Variants of a minibinder against a bacterial CBS domain-containing protein

The target is a bacterial CBS domain-containing protein: MSDNFSALTSHRLKTGSGFARPTQVLPQNVTLNDPAINVMTDLRSVSVVNVRAGTSMEKANAKMIRYGVRTLLVLDDTDRVAGFLTASDVLGEKPVRFLQQVGGTHADILVGDVMTVQSELDVLRLEDVMRARVGDVLATLKAAGRQHAMVVEEGADGSQTVRGLFSATQIARQLGVRINTAEVVRIFAEIEAAVGAH

The starting binder is: MNEFEAIYLKNLAQLLYMVIRENVEDFTIEDLEEFIKKLKRLQKKVRKLKKKASGKKADYYEETLDFFEDSIDLLETELRRQRAQ

The two are predicted to dock like this:
């Protein structure tokens, strides 16, 4: 034992204790006319949870649960964006359809088999976002039928770096509007249909 | 319900749990009560499916029921918190 160290006093964890999560501090309240940047998750300030395309879908699912996220950025071996993976990709119909076409088991499915590949990603340019307002972002998400949008910054050499993320749920909270429960209702309807077919 | 349909149901139950966990503090009392009622009704239906199933299908229905129970626990905990305000 080292003579230079003393053990700290330890205590029992209280029942019901939570845990801290990494987060960016964003303005608690915004209006539709406020700058869009005020509702953007800045990936230079917040680490994005990521995986490799060769990771098993099951491990990616476990990572989403562990980190409390519904999205993962998919990276290649050089840390460039290979794609984007959502809980819906993992837990929706894609894995079932993949196995029906290819065979094998759920354990054989890789992130790359169900992700949105990089060449299919539609993004917003940071320079356009810097000129936009919160209301413009909401209109964009509504027109695209999406809950999330990625923001890229273009380098001098024409390269793109994923810089930010918008979430309809987060924006609604910052606007003080009631959380849209449409996603929950839609998932209930899908479950009811799956159960009711029997 | 074939094995692929049972996996899909389990995946939907998991997705529902994750979405509820993310948003539960923002639901109204009316939402909380409605979602609890729907989940309990679905539990009854899935228990019937499990009784008719064996092997891996029964396991997937059990996982589905576990996710429904986890969702109900989140909703009921928040409902009690809001009613105590």
């Amino acid at each position: 034992m080292s003579d230079n160290f003393s053990a700290l006093t330890s205590h029992r964890l209280k029942t019901g204790s939570g845990f801290a999560r990494p987060t960016q501090v964003l303005p608690q309240n915004v209006t539709l006319n406020d700058p869009a940047i005020n509702v953007m998750t800045d990936l230079r300030s917040v680490s994005v949870v990521n995986v490799r395309a060769g990771t098993s879908m099951e491990k990616a699912n476990a990572k989403m649960i562990r980190y409390g996220v519904r999205t993962l950025l998919v990276l290649d071996d050089t840390d460039r964006v290979a794609g984007f993976l959502t809980a819906s990709d993992v837990l929706g119909e894609k894995p079932v359809r993949f196995l029906q076409q290819v065979g094998g088991t759920h354990a054989d499915i890789l992130v790359g088999d169900v992700m949105t590949v990089q060449s299919e990603l539609d993004v917003l340019r940071l320079e356009d976002v810097m000129r936009a307002r919160v209301g413009d972002v909401l209109a964009t998400l509504k027109a695209a039928g999406r809950q999330h949008a990625m923001v890229v910054e273009e380098g001098a050499d024409g390269s793109q770096t994923v810089r930010g993320l918008f979430s309809a749920t987060q924006i609604a909270r910052q606007l003080g509007v009631r959380i849209n429960t449409a996603e929950v209702v839609r998932i209930f309807a899908e479950i009811e249909a799956a159960v009711g077919a029997h | 319900m074939n094995e692929f349909e049972a996996i899909y149901l389990k995946n939907l139950a998991q997705l529902l749990y994750m979405v509820i966990r993310e948003n539960v503090e923002d639901f109204t009392i009316e939402d909380l009560e409605e979602f609890i009622k729907k989940l309990k009704r679905l539990q009854k239906k899935v228990r019937k499916l499990k009784k008719k199933a064996s092997g891996k299908k029964a396991d997937y229905y059990e996982e589905t029921l576990d996710f429904f129970e986890d969702s109900i626990d989140l909703l009921e905990t928040e409902l009690r918190r809001q009613r105590a305000q």

Every structure and outcome here is a computed prediction, and none has been tested by experiment.

Binder Leu12, in helix 1, rests against target Glu190 and Ile191. Is Leu12Pro a gain, a loss or neutral for predicted binding?

Result: A loss. The mutant cannot be placed reliably on the target, probably because proline disrupts the helix. The starting binder remains the working design.

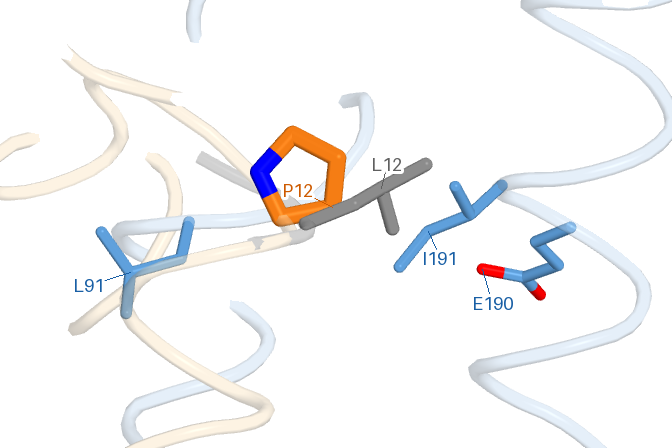
Leu12Pro is laid onto the earlier pose, with the old side chain gray, the new one orange, and target Leu91, Glu190 and Ile191 blue. Here and below, any dashes link polar atoms that lie close in one sampled model; a bond that most other predictions lack is treated as absent in the text.

Binder Tyr8, in helix 1, only grazes target Gly92, Glu93 and Glu190. Can Tyr8Arg be expected to out-bind the working design?

Result: Yes, it can. Arginine forms a salt bridge with target Glu190, and this pairing of opposite charges likely explains the gain. Tyr8Arg is carried forward.

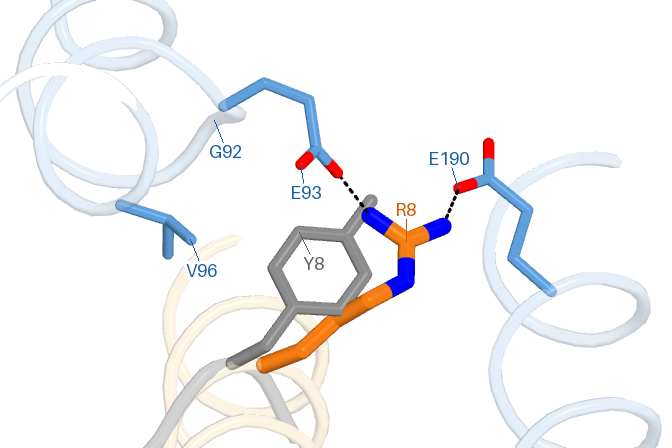
Tyr8Arg is shown with target Gly92, Glu93, Val96 and Glu190.

Binder Asn11, in helix 1, lies against target Leu91. Is Asn11Ser predicted to bind more tightly or more loosely than the working design?

Result: Neither; predicted affinity is about the same. Serine still touches target Leu91, so another small, neutral side chain seems to serve. The change is not kept.

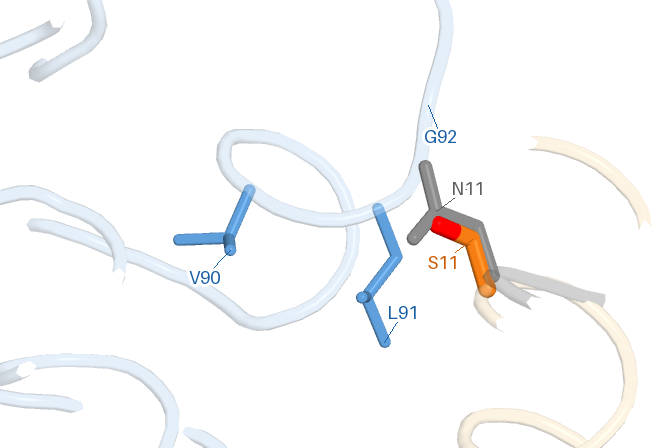
Asn11Ser is shown with target Val90, Leu91 and Gly92.

Binder Leu15, in helix 1, touches target Leu91 and Ile187. In helix 2, Phe35 meets target Thr181, Val184 and Phe188, and binder Leu39 also meets that phenylalanine. How do Leu15Met, Phe35Val and Leu39Val together compare with the working design?

Result: The mutant is predicted to outperform it and becomes the working design. Methionine adds target Ala87, while both valines touch only target Phe188. The flexible methionine may fit better, but no change is tested alone.

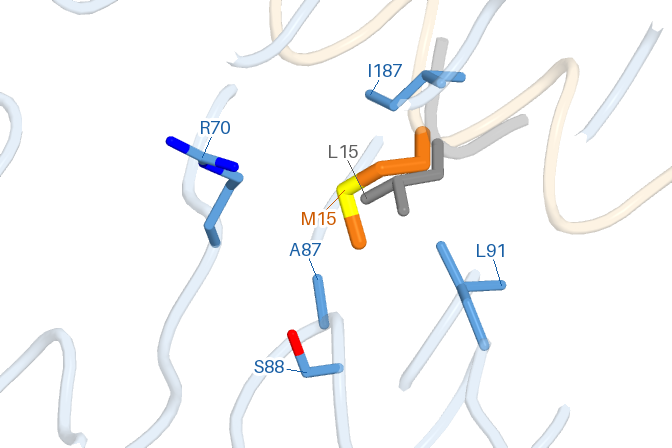
Leu15Met is shown with target Ala87, Leu91 and Ile187.

Binder Asn11 touches target Leu91, and binder Gln14, a turn along, hydrogen-bonds to target Asn61 and leans on Ile65 and Leu91. What do Asn11Asp and Gln14Met do to predicted affinity?

Result: It falls sharply, and no dependable bound arrangement emerges. Losing the hydrogen bond, placing a charge beside a leucine, or both could be responsible. Neither change is kept.

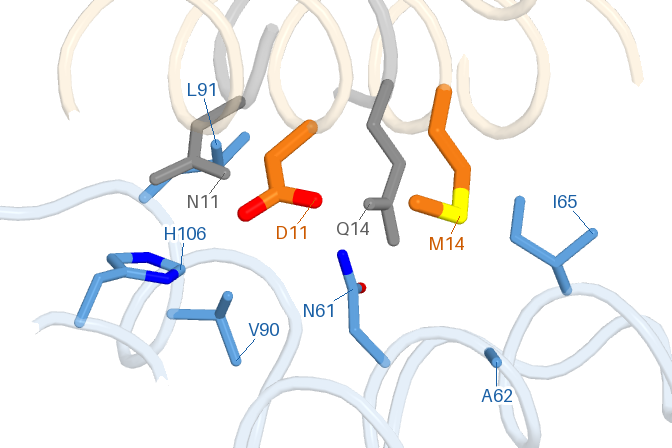
Gln14Met and Asn11Asp are shown with target Asn61, Ile65, Leu91 and His106.

Binder Glu5, early in helix 1, just brushes target His198. Is Glu5Leu a predicted gain, a loss or neutral?

Result: Neutral. Leucine settles against target His198, as does binder Tyr61, while binder Leu49 leaves target Val195. These shifts may offset one another, and the working design stands.

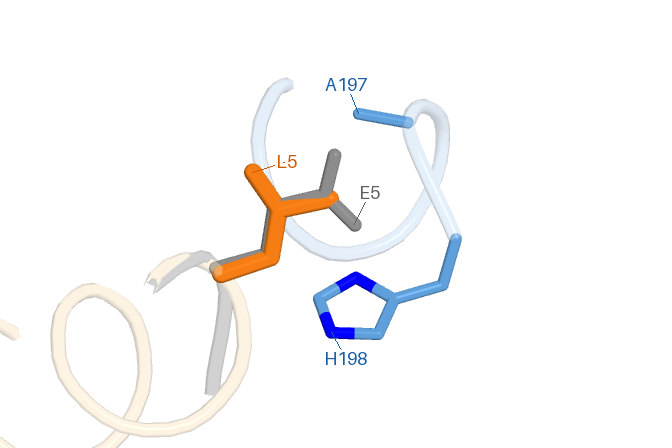
Glu5Leu is shown with target Ala197 and His198.

Binder Asn11 sits by target Leu91, and binder Asp31, in helix 2, forms a salt bridge with target Arg178. Can Asn11Met with Asp31Gln out-bind the working design in the prediction?

Result: No, it falls far short and is dropped. Methionine also reaches target Asn61, Val90 and His106, but binder Gln14 loses target Leu91, and the salt bridge becomes a hydrogen bond. Crowding of binder Gln14 or the lost charge pair may be to blame.

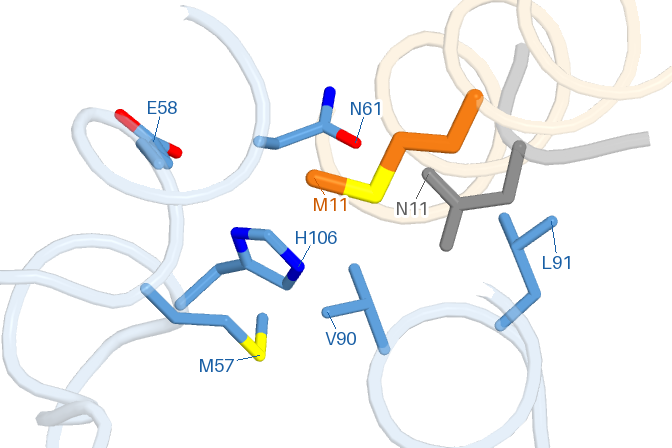
Asn11Met is shown with target Asn61, Val90, Leu91 and His106.

Binder Leu12 touches target Glu190 and Ile191, binder Val19 (helix 1) touches target Glu183 and Ile187, and binder Phe68 (helix 3) touches target Ile191. Do Leu12Val, Val19Glu and Phe68Leu make modelled binding tighter or looser?

Result: Looser, so none is kept. Binder Val12 retains its partners, but Leu68 has no stable hold on the target. The new glutamate pairs with target Arg70 yet lies near Glu183, so repulsion and thinner packing may outweigh the salt bridge.

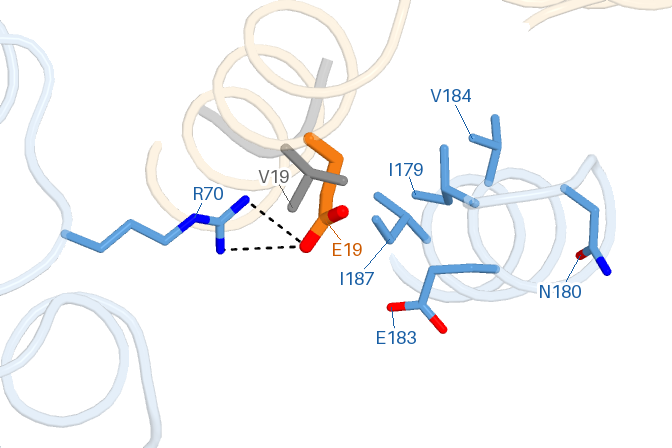
Val19Glu is shown with target Arg70, Glu183 and Ile187.

Binder Leu16, in helix 1, presses on target Ile187 and Phe188, and binder Phe27, in a loop, on target Asn180. How does Leu16Ile with Phe27Met compare with the working design?

Result: It is predicted to underperform and is set aside. Isoleucine adds target Val184 and Ile191, but methionine makes no lasting contact, and binder Asp26 loses its salt bridge to target Arg173. The cost may lie around the loop or in isoleucine's lower preference for helices.

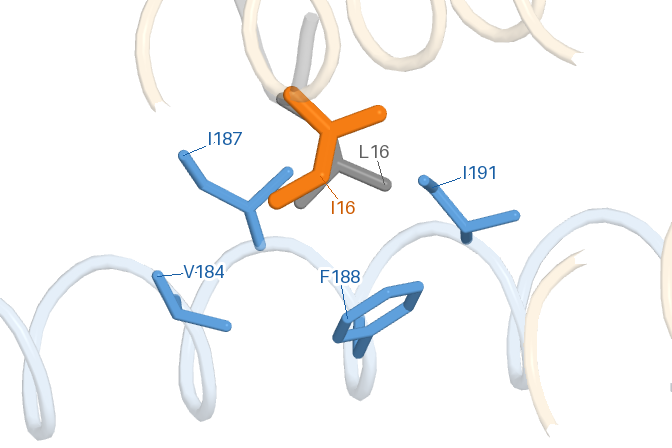
Leu16Ile is shown with target Val184, Ile187, Phe188 and Ile191.

Binder Gln14 hydrogen-bonds to target Asn61 and touches Ile65 and Leu91. How does predicted affinity respond to Gln14Tyr?

Result: It falls steeply, and the binder's placement becomes uncertain. The bulky ring probably cannot reproduce glutamine's fit and hydrogen bond, consistent with the earlier mutant carrying methionine here. Glutamine stays.

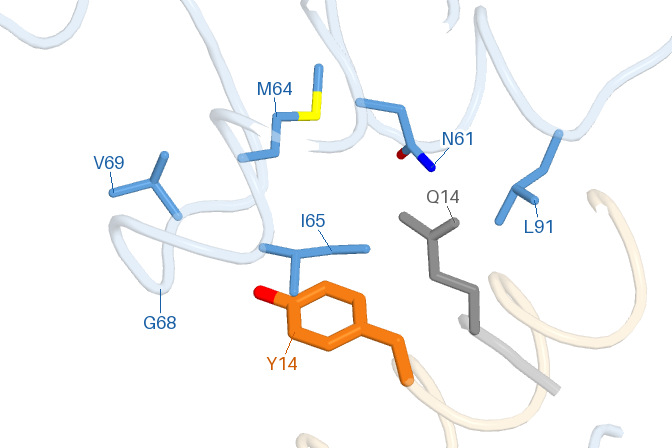
Gln14Tyr is shown with target Asn61, Ile65 and Leu91.

Binder Val19 lies against target Glu183 and Ile187, and binder Val35 against target Phe188. Is Val19Thr with Val35Phe a gain, a loss or neutral for predicted binding?

Result: A gain, and both changes are carried forward. Threonine hydrogen-bonds to target Arg70 and touches Glu183 and Val184, while the restored phenylalanine covers target Val184 and Phe188. A neutral hydroxyl plausibly suits a spot flanked by opposite charges, though either change could supply the benefit.

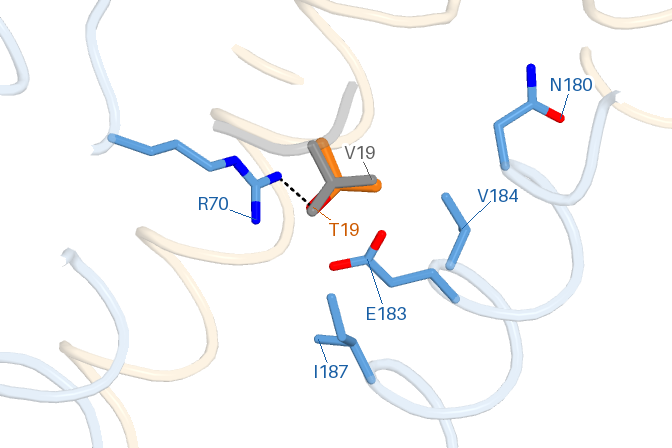
Val19Thr is shown with target Arg70, Glu183 and Val184.

Binder Asn11 touches target Leu91, binder Asn23 (helix 1) hydrogen-bonds to target Asn180, and binder Phe35 covers target Val184 and Phe188. Can a mutant with Asn11Phe, Asn23Asp and Phe35Glu be expected to out-bind the working design?

Result: No, it falls far short and is discarded. Aspartate adds a salt bridge to target Arg173, and the new ring spreads onto target Met57, Asn61, Val90 and His106. However, binder Gln14 again loses target Leu91, and glutamate keeps only target Phe188. Crowding and a charge on a nonpolar patch are plausible causes.

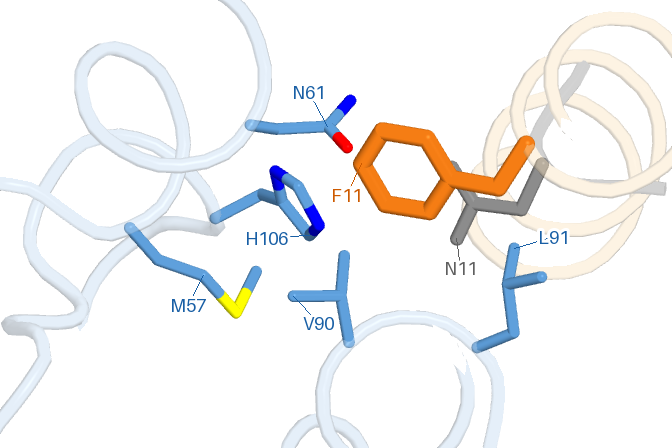
Asn11Phe is shown with target Met57, Asn61, Val90, Leu91 and His106.

Binder Arg21, in helix 1, rests on target Gly68. Is Arg21Val predicted to be a tighter or a looser binder than the working design?

Result: Looser, so arginine stays. Valine makes no persistent contact and is probably too short to reach this target loop.

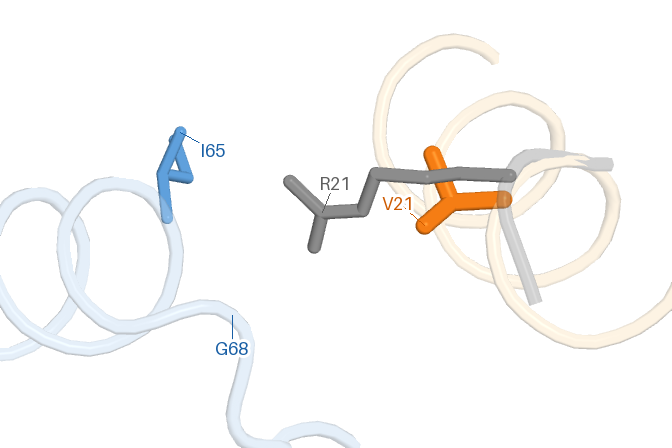
Arg21Val is shown with target Ile65 and Gly68.

Binder Met1, at the chain's tip, skims target Ala194 and His198, and binder Ile7, in helix 1, touches target His106. How does Met1His with Ile7Leu compare with the working design?

Result: It is predicted to roughly match it and is not adopted. Histidine finds no regular partner and leucine keeps target His106, suggesting that the tip matters little and the similar side chain suffices.

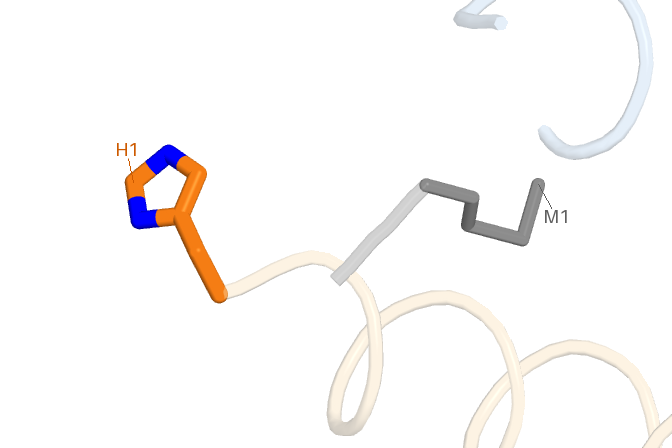
Met1His is shown with the old binder laid onto the new pose and no target residue near enough to draw.

Binder Glu22, in helix 1, forms salt bridges with target Arg70 and Arg173, and binder Leu42, in helix 2, touches target Phe188, Ile191 and Glu192. What happens to predicted affinity with Glu22Gln and Leu42Val?

Result: It falls, and neither is kept. Hydrogen bonds replace the salt bridges, and valine reaches only target Ile191. Both the lost charge and the reduced packing may contribute.

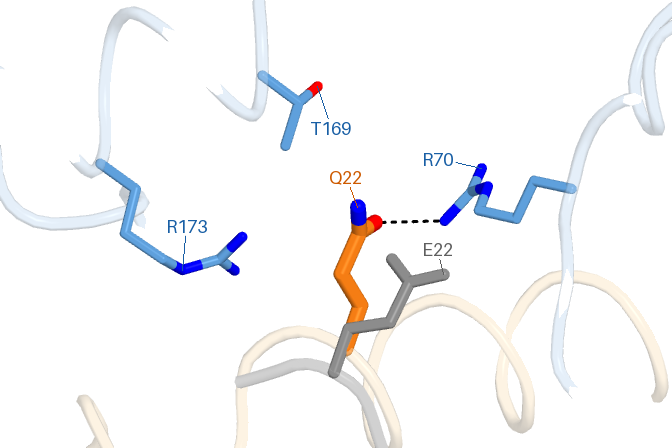
Glu22Gln is shown with target Arg70, Thr169 and Arg173.

Binder Phe4, in helix 1, has no settled contact, binder Met15 touches target Leu91 and Ile187, and binder Arg21 touches target Gly68. Are Phe4Leu, Met15Leu and Arg21Lys together a predicted gain, a loss or neutral?

Result: A loss, so the working design stands. Binder Leu4 reaches target Val96 and Gln100, binder Leu15 keeps the same partners, and lysine only grazes target Ile65. Binder Arg8 loses its salt bridge and binder Asn23 its hydrogen bond, which may account for the decline.

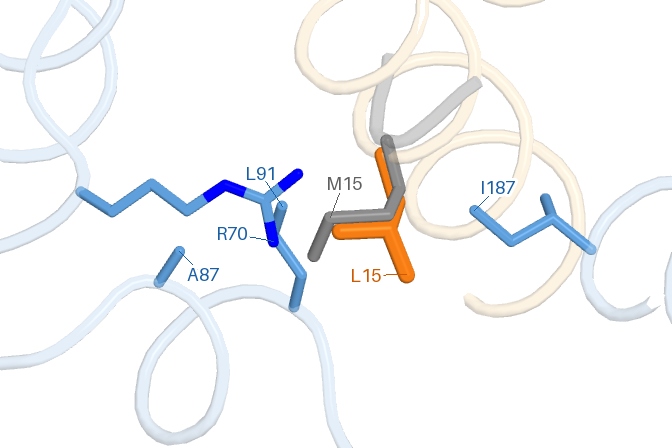
Met15Leu is shown with target Arg70, Ala87, Leu91 and Ile187.

Binder Phe4 lacks a stable partner, binder Arg8 pairs with target Glu190, and binder Leu49, in helix 2, touches target His198. Can a mutant with Phe4Gln, Arg8Leu and Leu49Lys out-bind the working design in the prediction?

Result: No, it falls short and is not kept. Lysine touches target Val195, while neither the glutamine nor the new leucine engages the target consistently. Losing the salt bridge to target Glu190 is a likely cause, given the earlier gain from Tyr8Arg alone.

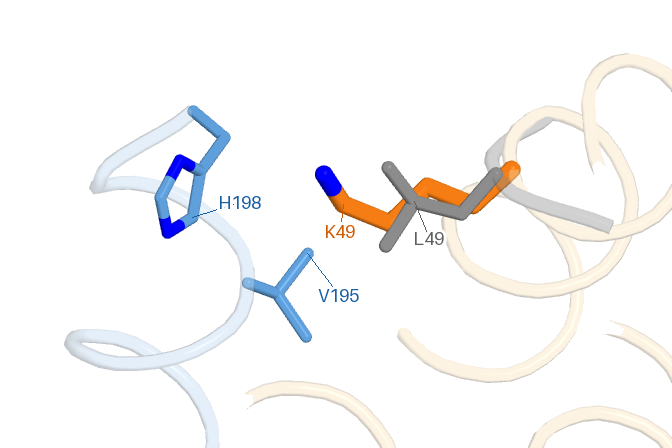
Leu49Lys is shown with target Val195 and His198.

The best design overall carries Tyr8Arg, Leu15Met, Val19Thr and Leu39Val, and is predicted to be far better than the start: MNEFEAIRLKNLAQMLYMTIRENVEDFTIEDLEEFIKKVKRLQKKVRKLKKKASGKKADYYEETLDFFEDSIDLLETELRRQRAQ

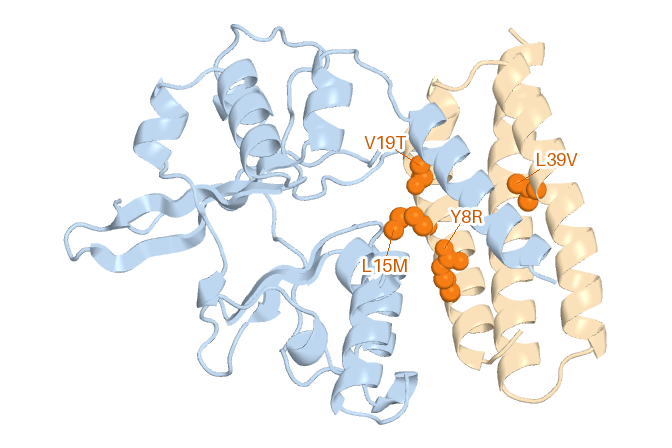
The final complex shows the target in pale blue and the binder in pale orange, with side chains that differ from the start as orange spheres.

The predictions favor an interface carried mainly by binder helix 1 and supported by helix 2. Nonpolar side chains at binder positions 12, 15, 16, 35, 39, 42 and 68 cover target Leu91, Val184, Ile187, Phe188 and Ile191. Around them, the favored binder residues are Arg8 for target Glu190, Gln14 for target Asn61, and the long Arg21 for target Gly68, each supported by a single change. A neutral Thr19 for target Arg70 and an acidic Glu22 for target Arg70 and Arg173 are supported only by combined changes.

The predictions also favor keeping binder position 11 small and neutral, and avoiding proline at 12, tyrosine at 14 and valine at 21. Less certainly, they disfavor negative charge at binder positions 19 and 35 and smaller side chains at 42 and 68.